Client: The target is a cupin type-2 domain-containing protein.

Target sequence: MKHIDLQEKITFHKDHFIPNILYASPKVKMPLICMEPGQVIPPHGGNSAGIFYVKEGKGIFTLDDEKITMEKGMVIVAPEGSSRGMKCLERMVVLAVSAGG

Starting binder: MEELEYPNYEVAVFKVGEILYVFVQDKENNHYYFKINLKTGKIKFSFPIKGKPTPLKEMTLEEIKEFLKKYGVEDIVDIVKELIKLYSQ

Modelled complex:
Amino acid sequence: MKHIDLQEKITFHKDHFIPNILYASPKVKMPLICMEPGQVIPPHGGNSAGIFYVKEGKGIFTLDDEKITMEKGMVIVAPEGSSRGMKCLERMVVLAVSAGG
Amino acid sequence: MEELEYPNYEVAVFKVGEILYVFVQDKENNHYYFKINLKTGKIKFSFPIKGKPTPLKEMTLEEIKEFLKKYGVEDIVDIVKELIKLYSQ
Repeated sequence: MKHIDLQEKITFHKDHFIPNILYASPKVKMPLICMEPGQVIPPHGGNSAGIFYVKEGKGIFTLDDEKITMEKGMVIVAPEGSSRGMKCLERMVVLAVSAGG
Repeated sequence: MEELEYPNYEVAVFKVGEILYVFVQDKENNHYYFKINLKTGKIKFSFPIKGKPTPLKEMTLEEIKEFLKKYGVEDIVDIVKELIKLYSQ
């Protein structure tokens, strides 16, 4: 199957976020990140560039030393080598693509 | 978050302070979650059987390995041990 219905892949956990990896190859990973309010992916470094599409919800994305409000429909681009993190404010679904490295 | 390649699993890992976060996904789309305190050695583990994740529970690696043997995926513990060693240094 060469297409994915994201709605079918959304899953939440009360105690932690879920990074459901929908596609993976040596050069490209595509996790669907599902978060409940208050859950945090702490800022951490990444060699790959990351593209983060906010499908649903609200949050705060931390890119290096900058905080960016996450809202439905936004796309955030994290360059190779940047630190990235996010905090969920309203139940959030983020499709991420990491490439390169 | 780093995504690492293993033959039978997709693995995502990152460290913040003393906490190592490890996410393992098998080919049947089961998700195994490890929250590891590298300073104390305490591990919180959540596993989904048949699509429903269990609550996050403190367990030793030996307890987790014995549990996972029932499902034929105890080699996940070897991956976690390797990651603990890598990120502790």

Consultant: Every structure and outcome here comes from computational prediction, and none from measurement.

Client: In which direction does E10L in the binder push binding?

Consultant: Upward, by prediction, so this variant becomes the running best. On strand 2, E10 lies against target A24 and forms a salt bridge with target K29. Leucine trades those for target I21, and binder M1, E3 and E5 gain contacts too. Nonpolar packing may repay the lost charge pair.

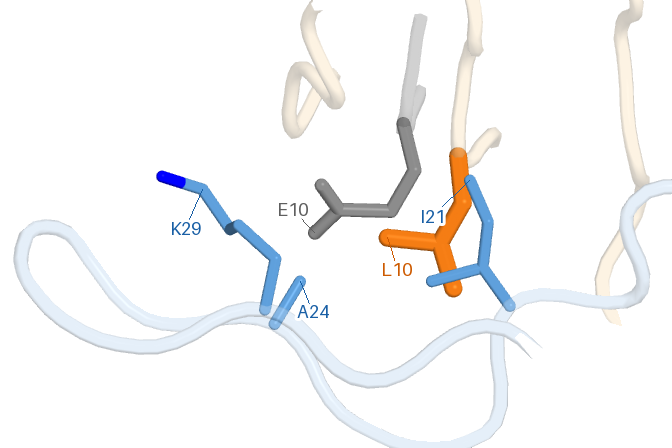
E10L, with the old side chain in gray, the new one in orange, and target I21, A24 and K29 in blue. In every panel, a dashed line is a polar contact in that particular model; the text counts only contacts that most of the models share.

Client: Real talk, is F47S bad news for binding?

Consultant: No, good news: predicted binding rises, and the replacement is kept. Neither side chain at this strand 5 position holds a steady target contact. Its neighbor S46 switches its hydrogen bond from target H13 to H16, so the benefit may be indirect.

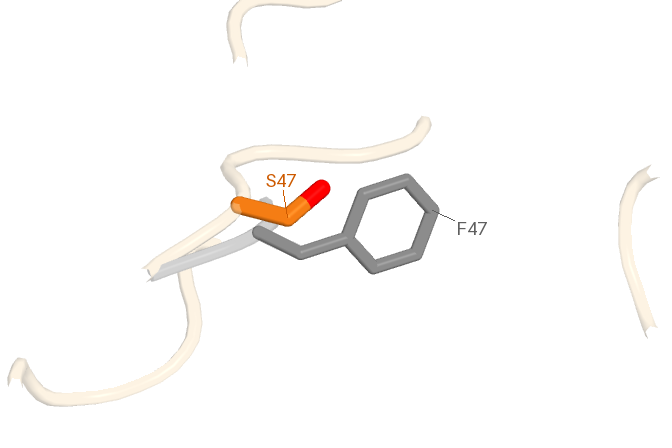
F47S, with no target residue near enough to be drawn.

Client: True or false: A12Y makes this a weaker binder.

Consultant: True, it is predicted to be far weaker. On strand 2, alanine just grazes target P19 and I21. Tyrosine presses against that proline, but binder M1 loses its packing with target P19 and H44, and binder E3 leaves target I21. The ring probably crowds its neighbors off the surface.

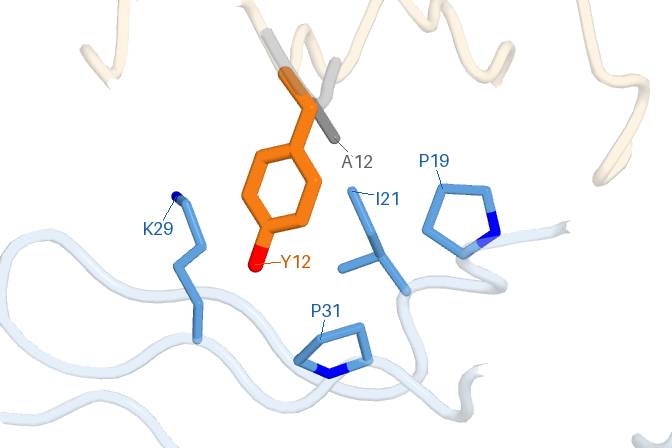
A12Y beside target P19, I21, K29 and P31.

Client: Which way does M1S push binding?

Consultant: Downward, in the prediction. The binder's first residue rests against target P19 and H44, and its backbone hydrogen-bonds to that histidine. Serine keeps no stable contact, and binder E3 and E5 lose packing too. The long methionine side chain seems to pin down this end of the chain.

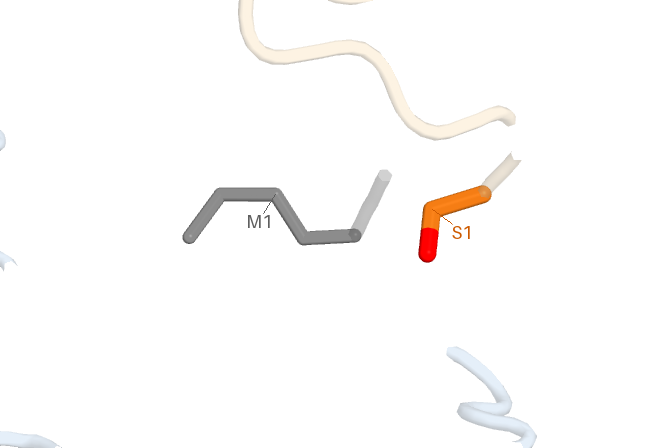
M1S, with the old binder laid onto the new pose and no target residue near enough to be drawn.

Client: Is Q25E bad news for binding?

Consultant: Yes, predicted binding suffers badly. On strand 3, Q25 hydrogen-bonds to target N20 and to the backbone of target I21, and also nestles against that isoleucine. Glutamate keeps only the backbone bond. An amide can both donate and accept hydrogen bonds while a carboxylate only accepts, which may be why similar shape is not enough.

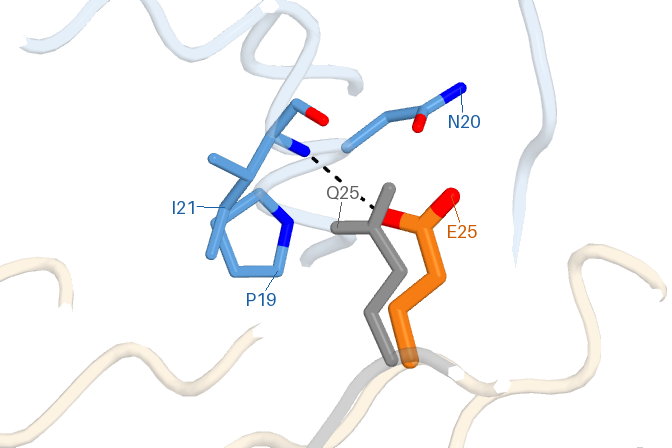
Q25E beside target P19, N20 and I21.

Client: True or false: Y21M weakens the binder.

Consultant: True, modelled binding is weaker. Either side chain reaches target P42 from strand 3, so the local contact does not explain it. The losses lie elsewhere: binder M1, E3 and E5 come away from target P19, I21 and A24, respectively.

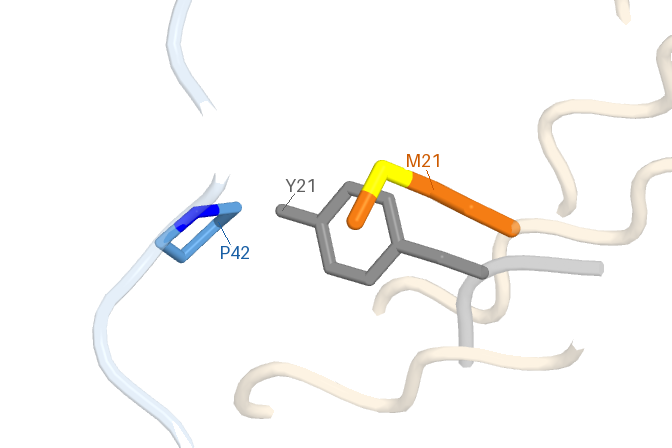
Y21M beside target P42.

Client: In which direction does F14T move binding?

Consultant: Steeply downward, by prediction. From strand 2, F14 fits against target F17, P42 and H44, a cluster of rings well suited to an aromatic partner. Threonine holds none of them, presumably because it is too short to span that surface.

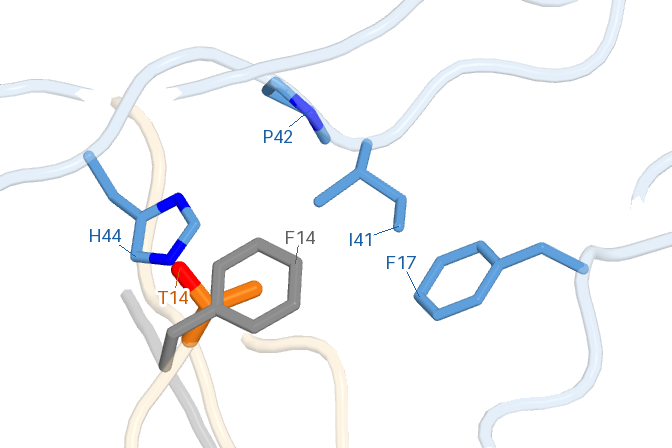
F14T beside target F17, I41, P42 and H44.

Client: Frankly, is F23L bad news for binding?

Consultant: Yes, computed binding suffers. Leucine on strand 3 still meets target F17 and P19, though it may cover them less well than a flat ring does. Binder M1 also loses target P19, and binder S46 shifts its hydrogen bond from target H16 back to H13.

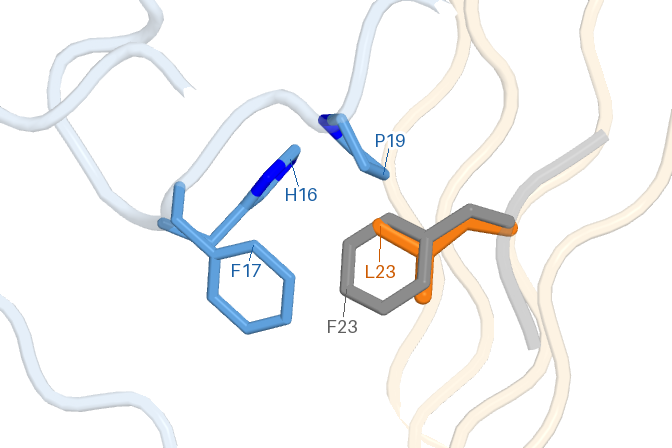
F23L beside target H16, F17 and P19.

Client: True or false: E3D together with P55A makes a weaker binder.

Consultant: True, far weaker in the prediction. On strand 1, E3 lies along target I21 and K29, whereas the shorter aspartate only brushes the lysine. Binder loop position 55 stays marginal, skimming target D15 before and K14 and D15 after. Lost reach at position 3 is a plausible cause, but neither replacement is tested alone.

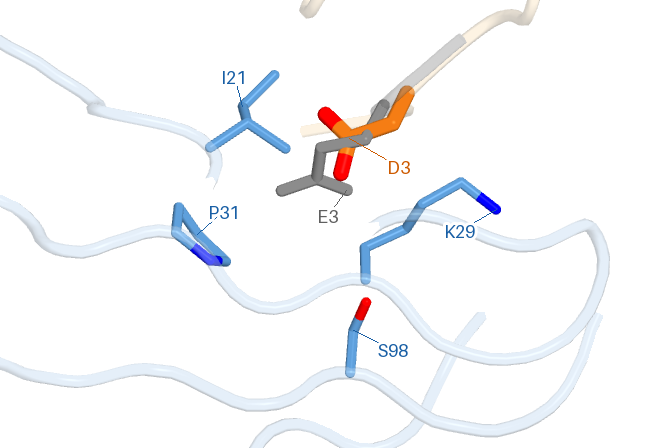
E3D beside target I21, K29, P31 and S98.

Client: Where does V16L push binding?

Consultant: Sharply downward, as modelled. Both side chains meet target P42 from strand 2, but with leucine, binder Y21 loses that proline and binder M1 loses target P19. The extra bulk may disturb a snug fit.

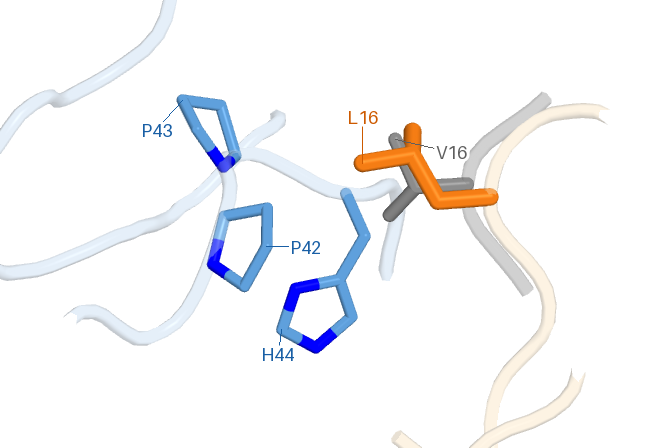
V16L beside target P42, P43 and H44.

Client: Real talk, is P48K bad news for binding?

Consultant: No, very good news: predicted binding rises greatly, and P48K joins E10L and F47S in the running best. Proline on strand 5 has no lasting target contact. Lysine hydrogen-bonds to target T11 and the backbone of target F12, while binder S46 settles against target H13. A long hydrogen-bond donor apparently reaches polar groups that proline cannot, and removing proline may also suit the strand.

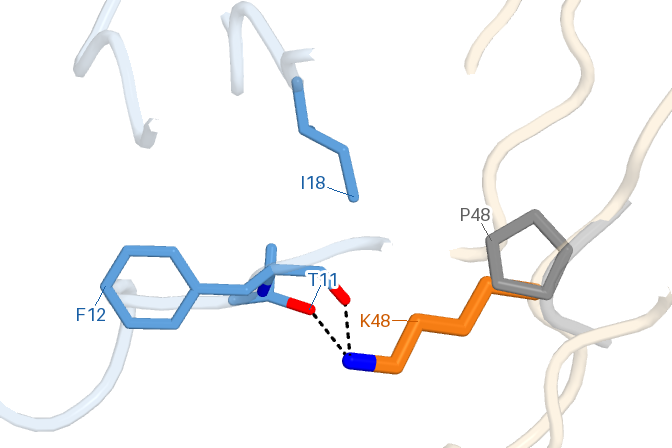
P48K beside target T11, F12 and I18.

Client: True or false: N29D weakens the binder.

Consultant: False; predicted binding barely shifts, and N29 stays. On strand 4, asparagine only skims target K9 and N20, while aspartate forms a salt bridge with that lysine. The cost of drawing the charges away from water may cancel their attraction.

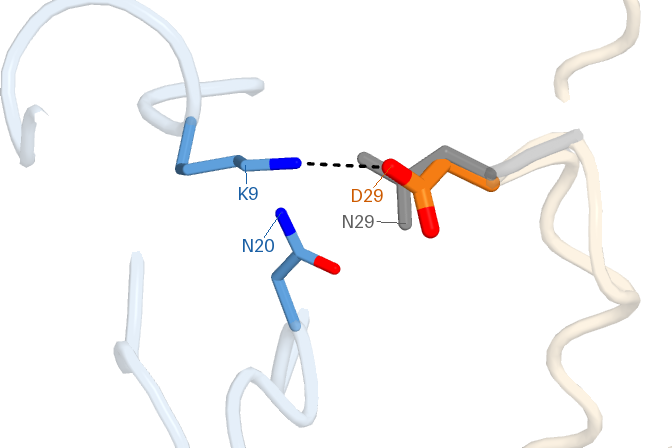
N29D beside target K9 and N20.

Client: In which direction do E3I and Y21R together push binding?

Consultant: Upward, by prediction, and both enter the running best. Isoleucine keeps target I21 and K29 and adds P31, a largely nonpolar patch that should suit it. Arginine meets target P42 as tyrosine does. Binder E5, F14 and L56 also pick up target S25, I41 and H16, respectively. The credit belongs to the pair.

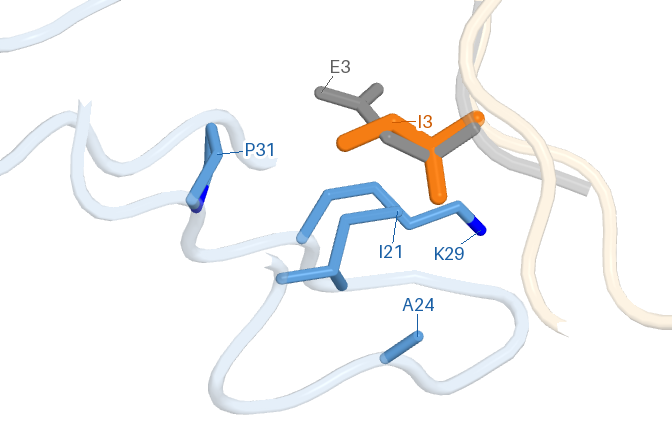
E3I beside target I21, A24, K29 and P31.

Client: Is K48N with L56H bad news for binding?

Consultant: Yes, modelled binding suffers. Asparagine only grazes target T11 and F12, losing the hydrogen bonds that lysine makes. In the binder's loop, H56 preserves leucine's backbone bond to target D15 and its packing with D15 and H16. That points toward the shorter residue 48, without isolating it.

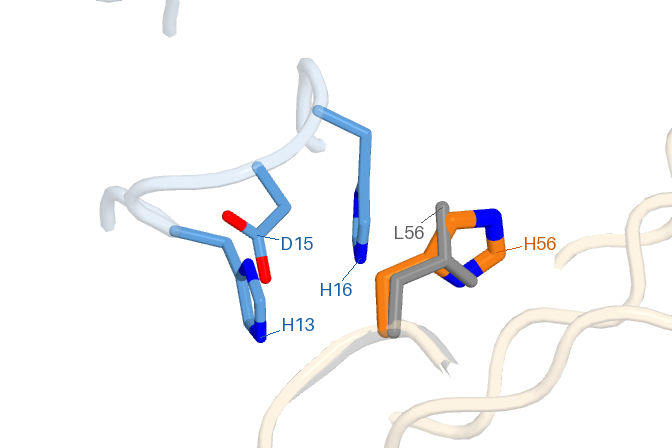
L56H beside target H13, D15 and H16.

Client: True or false: L10K makes a weaker binder.

Consultant: False; computed binding hardly moves, and L10 stays. Lysine also leans on target I21, probably through its hydrocarbon stem, although binder E5 and L56 each lose some packing. The earlier gain here may therefore reflect reaching that isoleucine or removing glutamate, more than a need for leucine.

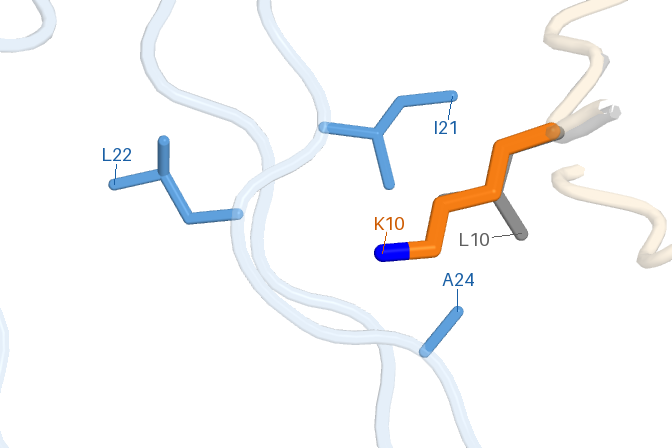
L10K beside target I21, L22 and A24.

Client: Which way do Y33Q and K48Y together push binding?

Consultant: Far downward, in the prediction. Tyrosine at 48 rests on target T11 but lacks lysine's hydrogen bonds. Glutamine at 33, on strand 4, still meets target H16, though with no aromatic face to offer. Binder F14 also loses target I41, and binder R21 loses target P42. Either replacement, or both, could be responsible.

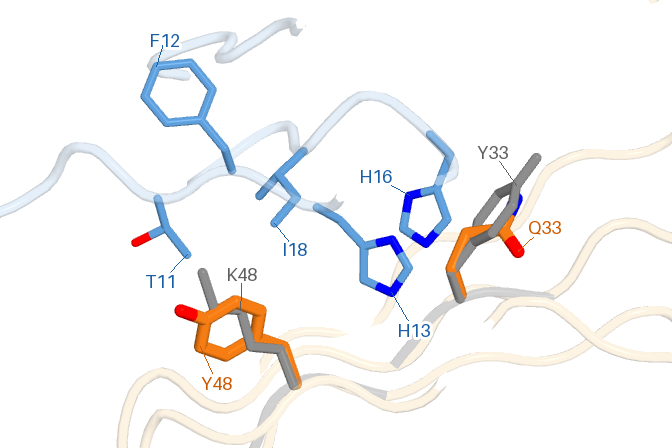
K48Y and Y33Q beside target T11, F12, H13, H16 and I18.

Client: Real talk, is K48Q bad news for binding?

Consultant: No, the predicted news is neutral, and K48 stays. Glutamine keeps the hydrogen bond to target T11 and drops the one to the target F12 backbone. This suggests that a long polar side chain reaching the threonine is enough, even without a positive charge.

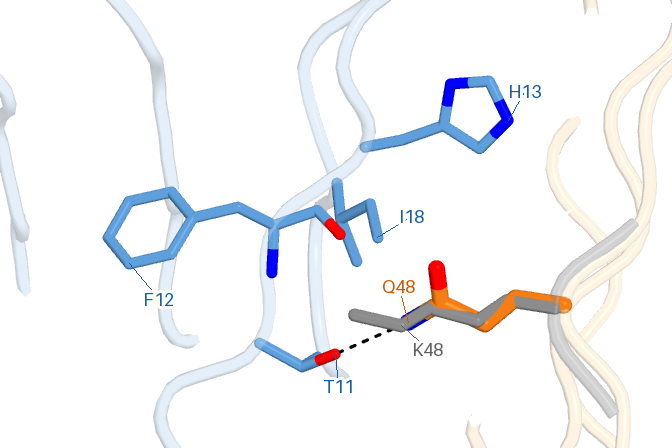
K48Q beside target T11, F12, H13 and I18.

Client: True or false: R21Y with L56A weakens the binder.

Consultant: False; expected binding is about the same, and neither is kept. Tyrosine retains target P42. Alanine gives up target H16 but keeps its packing and backbone bond with target D15, so a large side chain seems dispensable there. The result also hints that E3I matters more than Y21R in their pairing, though the present replacements could offset each other.

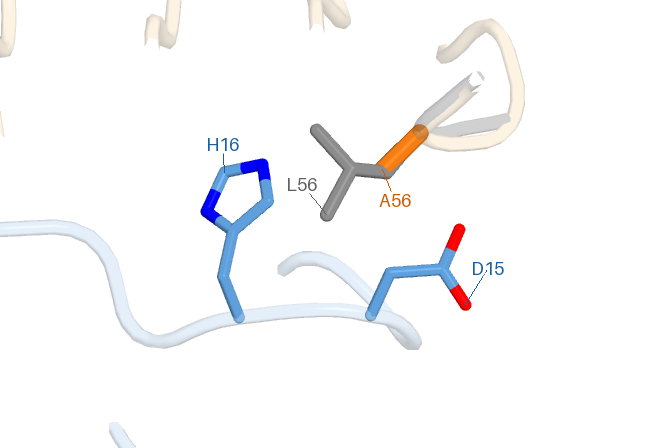
L56A beside target D15 and H16.

Client: In which direction does P53H push binding?

Consultant: Nowhere; predicted binding stays put, and P53 remains. This loop proline only brushes target H13, whereas histidine lies against target H13 and K14. Binder S46 gains packing while F14 and L56 lose some, so the changes may cancel.

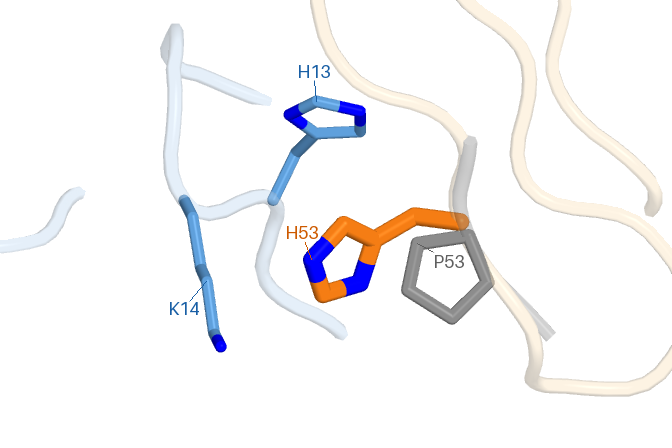
P53H beside target H13 and K14.

Client: Which design is best overall?

Consultant: The one carrying E3I, E10L, Y21R, F47S and P48K. It is predicted to bind far better than the start, with a confidently modelled interface.

Its sequence: MEILEYPNYLVAVFKVGEILRVFVQDKENNHYYFKINLKTGKIKFSSKIKGKPTPLKEMTLEEIKEFLKKYGVEDIVDIVKELIKLYSQ

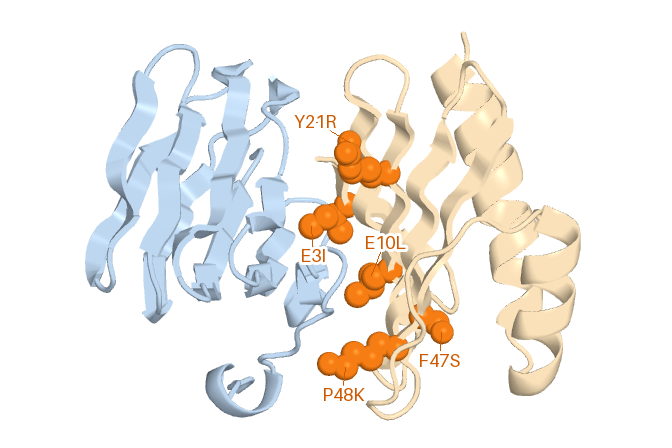
The whole final complex, with the target in pale blue, the binder in pale orange and the side chains that differ from the start as orange spheres.

Client: What does this target want from a binder?

Consultant: The predictions favor a closely fitted nonpolar center. Aromatic rings at binder 14 and 23 cover target F17, P19, I41, P42 and H44 between them, with small alanine at binder 12, compact valine at 16 and methionine at 1 holding target H44. Binder 3 and 10 do well with enough hydrocarbon to reach target I21, and binder 21 with arginine or tyrosine against target P42.

Around that center, they favor well-placed hydrogen bonds: glutamine at binder 25 for target N20 and the I21 backbone, and lysine or glutamine at binder 48 for target T11. Binder 54 and 56 bond through their backbones to target H13 and D15.

They disfavor added bulk at binder 12 or 16, smaller side chains at 1, 14 or 23, methionine at 21 and glutamate at 25. Aspartate at 3 and asparagine or tyrosine at 48 are suspect too, though each appears only alongside another replacement. Extra contacts from binder 29 or 53 bring no predicted gain.